The target is a BrnT family toxin from Pseudomonadota: MDNYLYNHSMRSTFTLTWDEAKRQKTINDRGIDFSDAAIVFAGPTFEFEDVRQHYGECRLICFGLLAGRMVAIGYVQRGEKRHIFSMRKANEREITRYQEQLG

The starting binder is a nanobody, numbered sequentially along its chain: QVQLVESGGGLVQAGGSLRLSCAVSGRTFSLNAIGWFRQAPGKEREFVAGIGRITGSTYVADSAKGRFTISRDNAKNSVYLQMDSLKPEDTALYYCAASSIVTNGGRIRKSAVDYWGQGTQVTVSS

In silico complex, binder last:
């Protein structure tokens, strides 16, 4: 677990989970694999809680980098597990707004 | 409103330890990071350590790595900074800080701080 985010400044342990059908659909529709979220989480990130509504779990939106491209990851923290429910390219407005915070 | 109340500061000899506490109260549902900044005389306020409120992930500044540990107690709505192997250079006013935004798993950018505590003085004598 520590191998995902081993960094002297950052310390985090977690396992990724997802709905496999949703992972496959996201690969097919967007060319993005939920399993690559581990790479994103190990790099520079900017994240906040989605407080628009709560259905019994805290939803987090994480912006980070995958192969030099900004992506947005929607996930839920479940103990030591991060359940990925969405992963997509950041749009131009998000890139403009957040790119300096990822540096 | 969110209120942050620090405690645990004081005078300690070099090589000693202190534990700072930050009690968090009020409407915390939008907060995603809680942590510590410090300000030495004549210097700008700098980040020391932070913790993601939901994830528990932490981030410790390079100047404090290996010496300072941040932790939380959700039952008491409190965050702690354990400071070991203290040096005179650690002398500063220590502020609890809270933000809706977490960077790098636990870091808080100073410009993104939503709430500051009043500060607690840490003085490390040689």
């Amino acid at each position: 677990m520590d191998n995902y985010l081993y960094n002297h400044s950052m310390r985090s342990t977690f396992t990724l989970t997802w709905d496999e059908a949703k992972r496959q659909k996201t690969i097919n529709d967007r060319g993005i694999d939920f399993s690559d979220a581990a790479i994103v989480f190990a790099g520079p990130t900017f994240e906040f809680e989605d407080v628009r509504q709560h259905y019994g779990e805290c939803r987090l939106i994480c912006f980070g980098l995958l192969a030099g491209r900004m992506v947005a990851i929607g996930y839920v923290q479940r103990g030591e597990k991060r359940h990925i429910f969405s992963m997509r390219k950041a749009n131009e407005r998000e890139i403009t707004r957040y790119q300096e915070q990822l540096g | 409103q969110v209120q942050l109340v620090e405690s645990g500061g004081g005078l300690v000899q070099a090589g000693g330890s202190l534990r700072l506490s930050c009690a968090v109260s009020g409407r915390t549902f939008s907060l995603n990071a809680i942590g510590w900044f410090r300000q030495a005389p004549g210097k700008e306020r700098e980040f020391v350590a932070g913790i993601g409120r939901i994830t528990g992930s932490t981030y410790v500044a390079d100047s404090a790595k290996g010496r300072f540990t941040i932790s939380r107690d959700n039952a008491k709505n409190s965050v702690y900074l354990q400071m070991d192997s203290l040096k005179p250079e650690d002398t500063a006013l220590y502020y609890c800080a809270a933000s809706s935004i977490v960077t790098n798993g636990g870091r808080i950018r100073k410009s993104a701080v939503d709430y500051w505590g009043q500060g607690t003085q840490v003085t490390v004598s040689s």

Everything said here about structures and binding comes from computed predictions, not measurements.

## Positions 100, 103 and 105

What happens with threonine in place of Ser100, asparagine in place of Thr103 and serine in place of Gly105, all in the binder's CDR3 loop? Thr103 rests on target Phe46, while the others only graze the target.

The set is predicted to be very harmful, leaving no reliable pose. Polar asparagine may suit the aromatic surface poorly, but any of the three could be responsible.

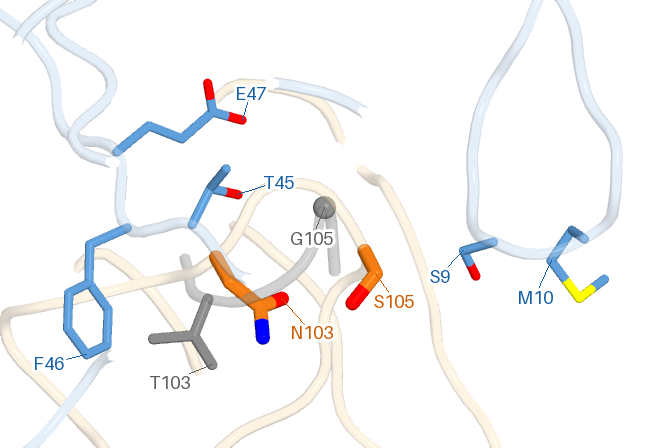
Asn103 and Ser105 near target Thr45 and Phe46, with old side chains gray, new ones orange and target residues blue. Here and below, any dashes link polar atoms that lie close in one sampled model; the description keeps to bonds found in a majority of the models.

## Positions 31 and 54

How about phenylalanine in place of Leu31 and valine in place of Ile54? In CDR1, Leu31 brushes target Glu49; in CDR2, Ile54 lies against target Glu49, Cys58 and Leu60.

This pair is predicted to be harmless but no better, so the starting design remains the parent. Phe31 makes no lasting contact. Val54 trades Glu49 for target Gln77 and keeps the hydrophobic contacts, which may suffice.

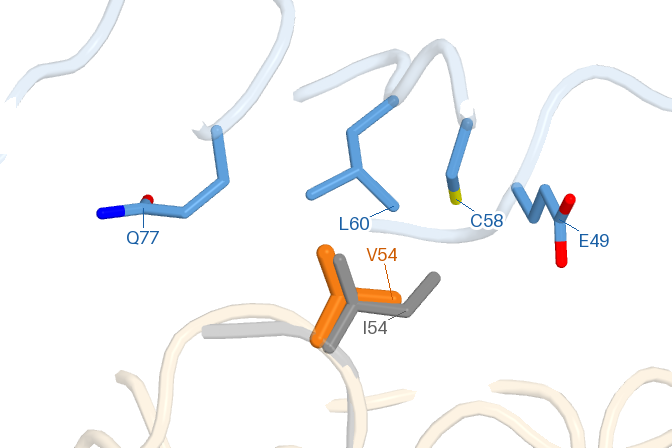
Val54 beside target Glu49, Cys58, Leu60 and Gln77.

## Positions 31, 53 and 54

What if phenylalanine in place of Leu31 comes with phenylalanine in place of Arg53 and proline in place of Ile54? Arg53 forms a salt bridge with target Glu49, beside Ile54's patch.

The prediction is very harmful, with no dependable pose. Since Phe31 was tolerated before, suspicion falls on the lost charge or on proline constraining the loop.

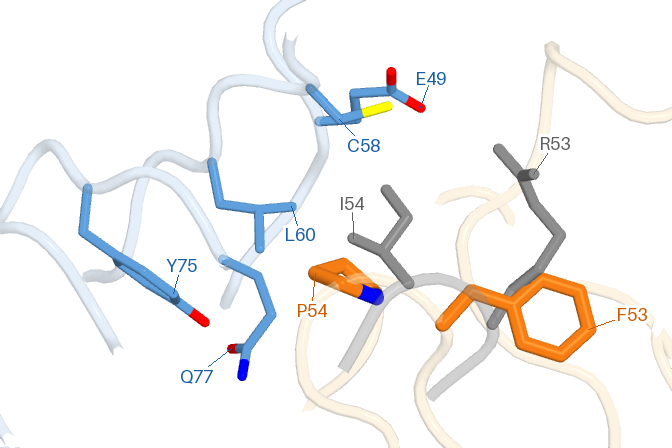
Phe53 and Pro54, laid onto the parent's pose, near target Glu49, Cys58 and Leu60.

## Positions 55 and 58

Can CDR2 take phenylalanine in place of Thr55 and aspartate in place of Thr58? Thr55 leans on target Gln77, and Thr58 pairs backbones with target Arg11.

These mutations are predicted to be very harmful, and the model cannot place the binder confidently. The ring may crowd its site, or aspartate, a poor strand former, may disturb the pairing.

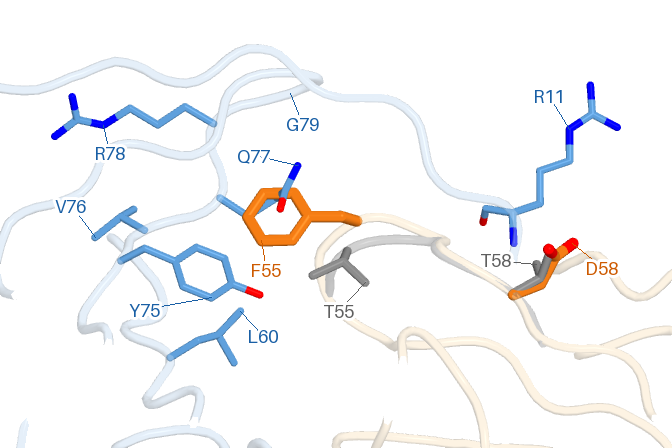
Phe55 and Asp58, laid onto the parent's pose, near target Arg11, Tyr75 and Gln77.

## Positions 102, 109 and 110

What follows from leucine in place of Val102, lysine in place of Arg109 and arginine in place of Lys110? Val102 pairs backbones with target Glu47, Arg109 touches target Gln101 and hydrogen-bonds to its backbone, and Lys110 has no steady partner.

The combination is predicted to be helpful and becomes the parent. Leu102 keeps the pairing and adds packing against Glu47, while Lys109 also reaches the backbone of target Glu100; either could explain the gain. Elsewhere, binder Asn32 and Thr58 gain hydrogen bonds to the target backbone, and binder Ser57 loses its bond to target Arg82.

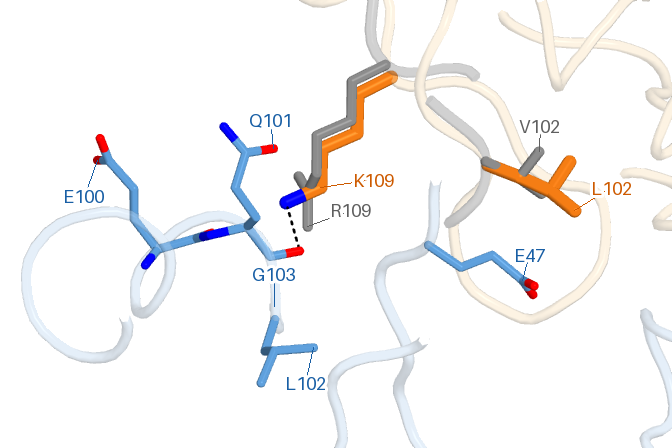
Leu102 and Lys109 with target Glu47, Glu100 and Gln101.

## Positions 31 and 57

Does anything change with isoleucine in place of Leu31 and glycine in place of Ser57? Leu31 now has no steady contact, and Ser57 skims target Met10 to Ser12 and Arg82.

Predicted to be helpful, both mutations are carried forward. The contacts do not explain why: neither residue gains any, binder Thr58 loses its newest hydrogen bond, and binder Thr103 eases off target Phe46.

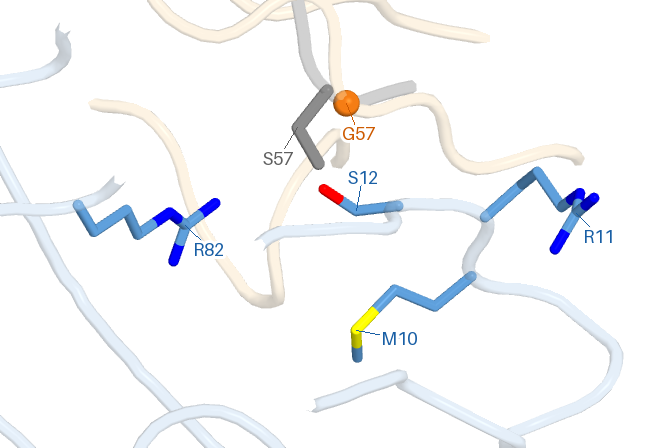
Gly57 near target Met10, Arg11, Ser12 and Arg82.

## Positions 100 and 102

What about asparagine in place of Ser100 and isoleucine in place of Leu102? Ser100 grazes target Glu47 and Phe48, while Leu102 both pairs with and rests on Glu47.

The change is predicted to be very harmful. Yet Ile102 keeps those contacts, and Asn100 still only grazes the target. Binder Ile54 slips off target Leu60, which seems too little to explain the drop.

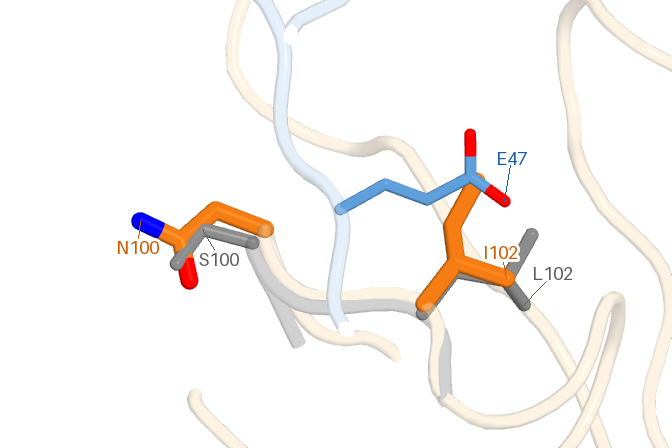
Asn100 and Ile102 near target Glu47.

## Positions 101 and 102

Is there room for phenylalanine in place of Ile101, with glutamine in place of Leu102? The old residues lie against target Phe46 and Glu47, respectively.

Together they are predicted to be very harmful, and no trustworthy pose emerges. Extra bulk at 101 or polarity at 102 may upset the fit along this target strand.

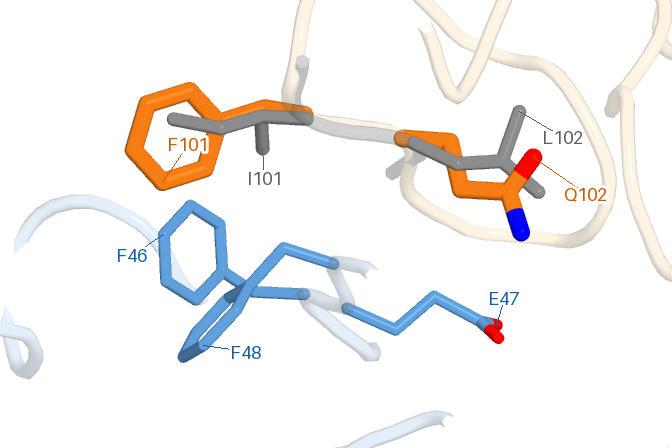
Phe101 and Gln102, laid onto the parent's pose, near target Phe46, Glu47 and Phe48.

## Positions 58 and 100

How does the binder fare with leucine in place of Thr58 and aspartate in place of Ser100? Thr58 pairs backbones with target Arg11, and Ser100 lies near target Glu47.

This design is predicted to be very harmful to binding. Leu58 rests on target Met10 but loses the pairing, and the binder's framework residues Val60, Asp62 and Lys65 lose contacts with target His8 and Ser9. Asp100 also brings negative charge near Glu47, so either site could be at fault.

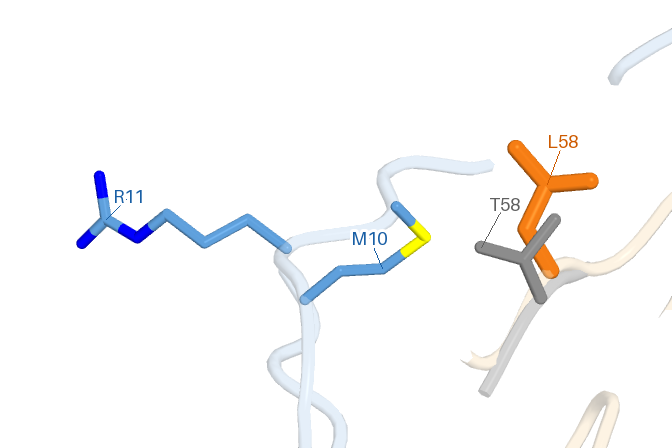
Leu58 beside target Met10 and Arg11.

## Positions 57 and 102

What comes of valine in place of Gly57 and arginine in place of Leu102? Gly57 brushes target Arg11 and Ser12, and Leu102 sits against target Glu47.

Very harmful is the prediction, with no reliable pose. Arginine could in principle complement Glu47, but it may not fit, or valine may strain CDR2.

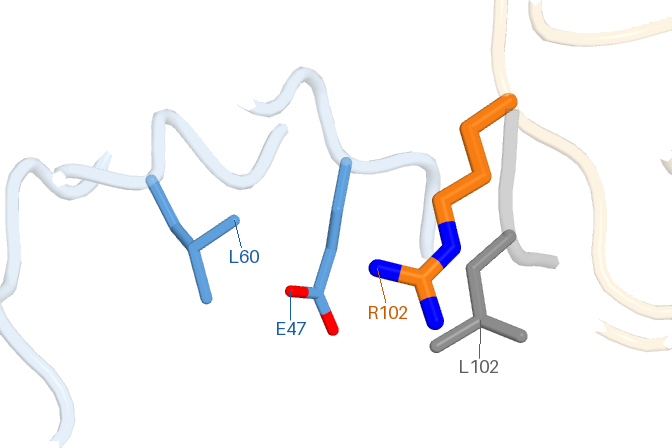
Arg102 near target Glu47 and Leu60.

## Positions 100 and 102 again

What if glycine in place of Ser100, next to target Glu47 and Phe48, accompanies isoleucine in place of Leu102, which rests on Glu47?

This pairing too is predicted to be very harmful. Ile102 keeps its backbone bond but no longer packs against Glu47. Both isoleucine designs fare poorly, hinting that leucine's shape matters, though both also alter position 100.

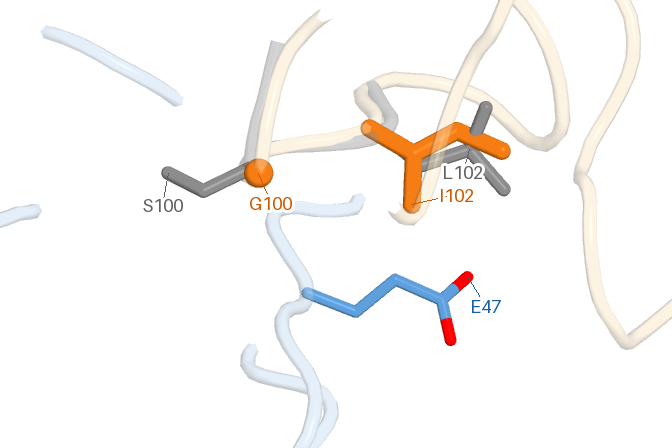
Gly100 and Ile102 near target Glu47.

## Positions 32, 59 and 104

Can the binder accept lysine in place of Asn32, glycine in place of Tyr59 and aspartate in place of Asn104? Asn32 hydrogen-bonds to target Glu47's backbone, Tyr59 covers target Ser9 and Met10, and Asn104 hydrogen-bonds with target Thr45.

The trio is predicted to be very harmful, and its pose is uncertain. Unlike asparagine, aspartate's side chain cannot donate a hydrogen bond, which is one plausible cause.

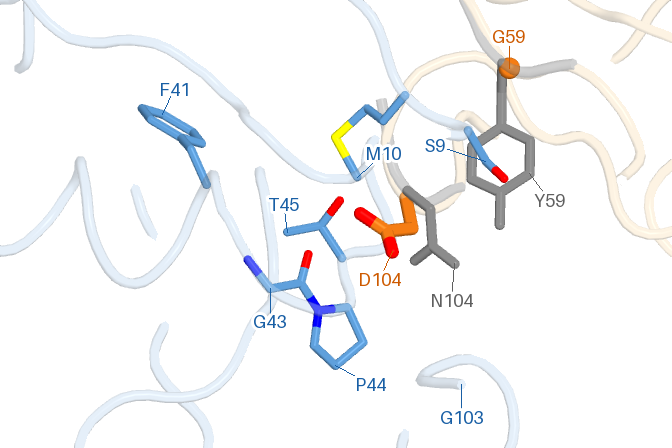
Gly59 and Asp104, laid onto the parent's pose, near target Ser9, Met10 and Thr45.

## Positions 54, 59 and 107

What should we expect from valine in place of Ile54, phenylalanine in place of Tyr59 and tyrosine in place of Arg107? Ile54 touches target Glu49, Cys58 and Leu60, Tyr59 covers target Ser9 and Met10, and Arg107 has no steady partner.

These mutations are predicted to be harmful. Val54 shifts as it did when tolerated earlier, Phe59 keeps its contacts and Tyr107 finds none, so the cause is unclear.

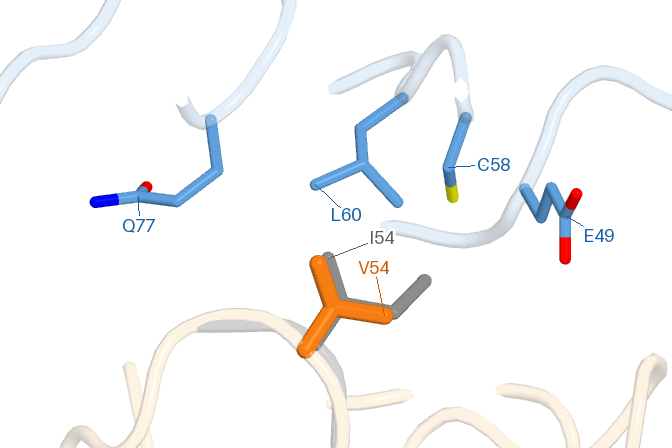
Val54 among target Glu49, Cys58, Leu60 and Gln77.

## Positions 100 and 103

How about arginine in place of Ser100 and phenylalanine in place of Thr103? Ser100 grazes target Glu47 and Phe48, and Thr103 now only skims target Thr45, Phe46 and Gln101.

The pair is predicted to be helpful, giving a new parent. Phe103 settles against Phe46 and Gln101, while binder Lys109 stops packing on Gln101. Aromatic packing is a likely contributor, though Arg100, still hardly in contact, may add favorable charge near Glu47.

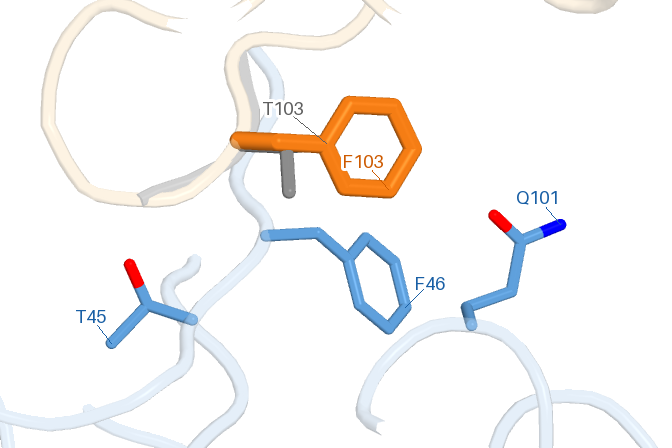
Phe103 with target Thr45, Phe46 and Gln101.

## Positions 30, 103 and 104

What happens with threonine in place of Ser30, tyrosine in place of Phe103 and aspartate in place of Asn104? Ser30 brushes target Glu49, Phe103 lies on target Phe46 and Gln101, and Asn104 bonds with target Thr45.

This set is predicted to be harmful. The binder adopts a different pose, with Tyr103 on target Gly43 and Pro44, and Asp104 pairing backbones with target Phe41. Losing the Thr45 bonds may let it slide.

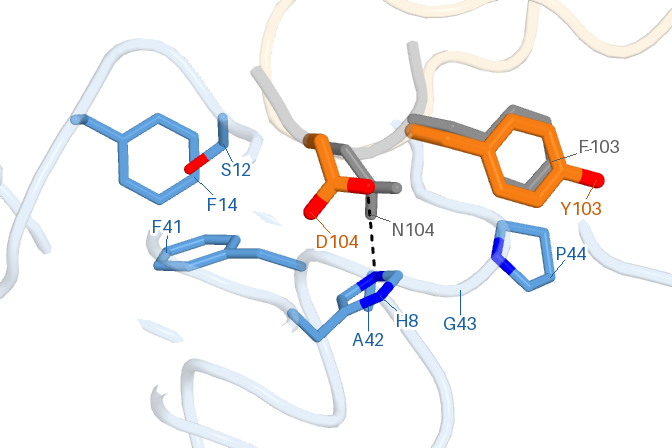
Tyr103 and Asp104 near target Phe41 to Pro44, with the parent laid onto the new pose.

## Positions 103, 104 and 109

Can CDR3 take proline in place of Phe103, glycine in place of Asn104 and arginine in place of Lys109? The old residues engage target Phe46, Thr45 and Gln101.

With no credible pose, the change is predicted to be very harmful. Arg109 was present at the start, so removing the ring and the amide seems the likelier cause.

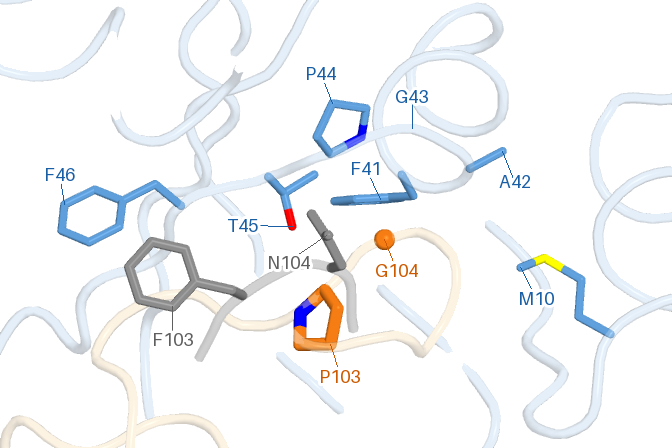
Pro103 and Gly104 near target Pro44, Thr45 and Phe46.

## Positions 32 and 101

What of aspartate in place of Asn32, which bonds to target Glu47's backbone, and valine in place of Ile101, which rests on target Phe46?

The result is predicted to be very harmful. Val101 still touches Phe46, but Asp32 shifts to target Phe48 and Glu49. Despite a hydrogen bond to Glu49's backbone, the two nearby negative charges probably repel.

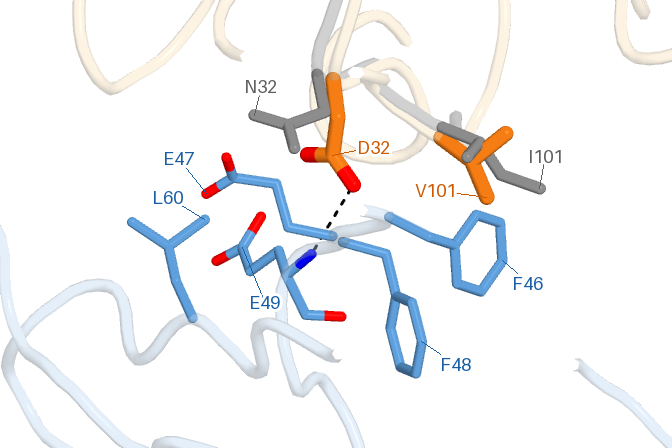
Asp32 and Val101 near target Phe46 to Glu49.

## Positions 59 and 100

Does it matter if we have serine in place of Tyr59, which covers target Ser9 and Met10, and lysine in place of Arg100, which grazes target Glu47 and Phe48?

The swap is predicted to be harmless, with no gain, and the parent stays. Ser59 hardly reaches the target, and binder Val60 and Asp62 lose their bonds to Ser9, suggesting that this edge is dispensable here. Lys100 preserves the positive charge.

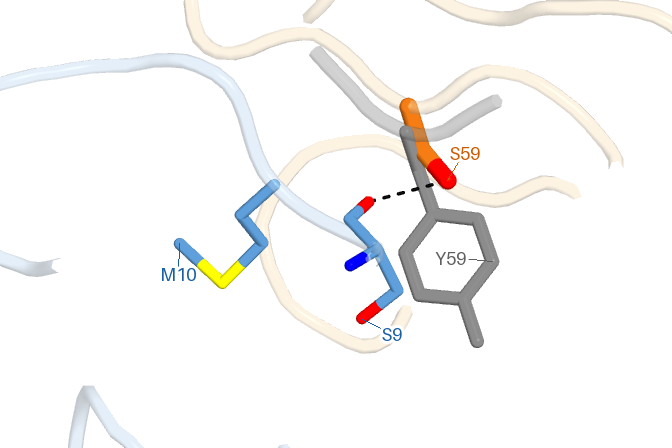
Ser59 near target Ser9 and Met10.

## Positions 101 and 103

How do valine in place of Ile101 and leucine in place of Phe103 compare? Both old residues rest on target Phe46, and Phe103 also reaches target Gln101.

The smaller pair is predicted to be harmful. Both still touch Phe46, but Leu103 misses Gln101, and binder Lys109 loses its hydrogen bond there. This surface probably favors fuller coverage.

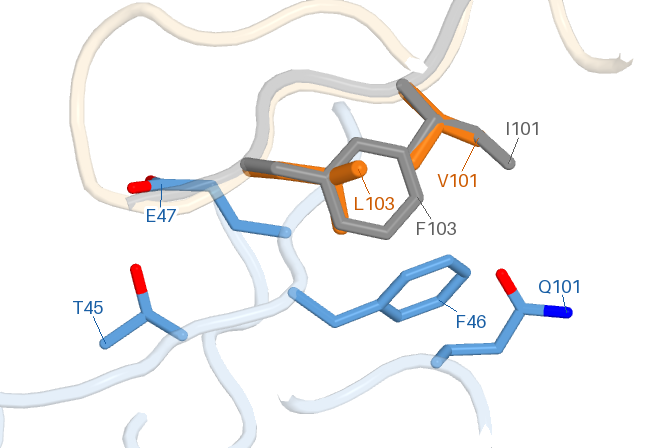
Val101 and Leu103 near target Phe46 and Gln101.

## What this target favors

The best design carries Ile31, Gly57, Arg100, Leu102, Phe103, Lys109 and Arg110, and has a confidently modelled interface and far better predicted binding than the start: QVQLVESGGGLVQAGGSLRLSCAVSGRTFSINAIGWFRQAPGKEREFVAGIGRITGGTYVADSAKGRFTISRDNAKNSVYLQMDSLKPEDTALYYCAASRILFNGGRIKRSAVDYWGQGTQVTVSS

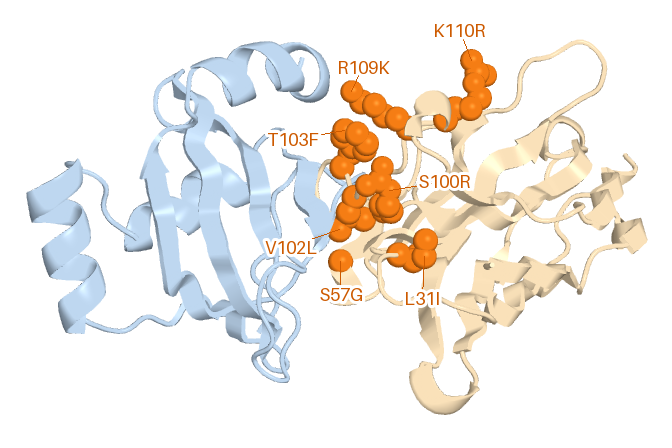
The final complex, with the target pale blue, the binder pale orange and the side chains that differ from the start as orange spheres.

The predictions favor a CDR3 that runs along target Thr45 to Glu47: hydrophobic Ile101 and aromatic Phe103 over Phe46, Leu102 pairing with Glu47, and Asn104 hydrogen-bonding with Thr45. Binder Lys109 and Asn32 add bonds to the backbones of target Gln101 and Glu47. In CDR2, they favor positive Arg53 opposite target Glu49, a branched hydrophobic residue at 54 on target Cys58 and Leu60, compact Thr55 by target Gln77, and Thr58 paired with target Arg11. Contacts with target Ser9 appear more forgiving.

They disfavor negative charge near target Glu47 and Glu49, the loss of Asn104, proline at binder positions 54 and 103, and smaller side chains over target Phe46. Because mutations always came in groups, each single-position preference remains an inference.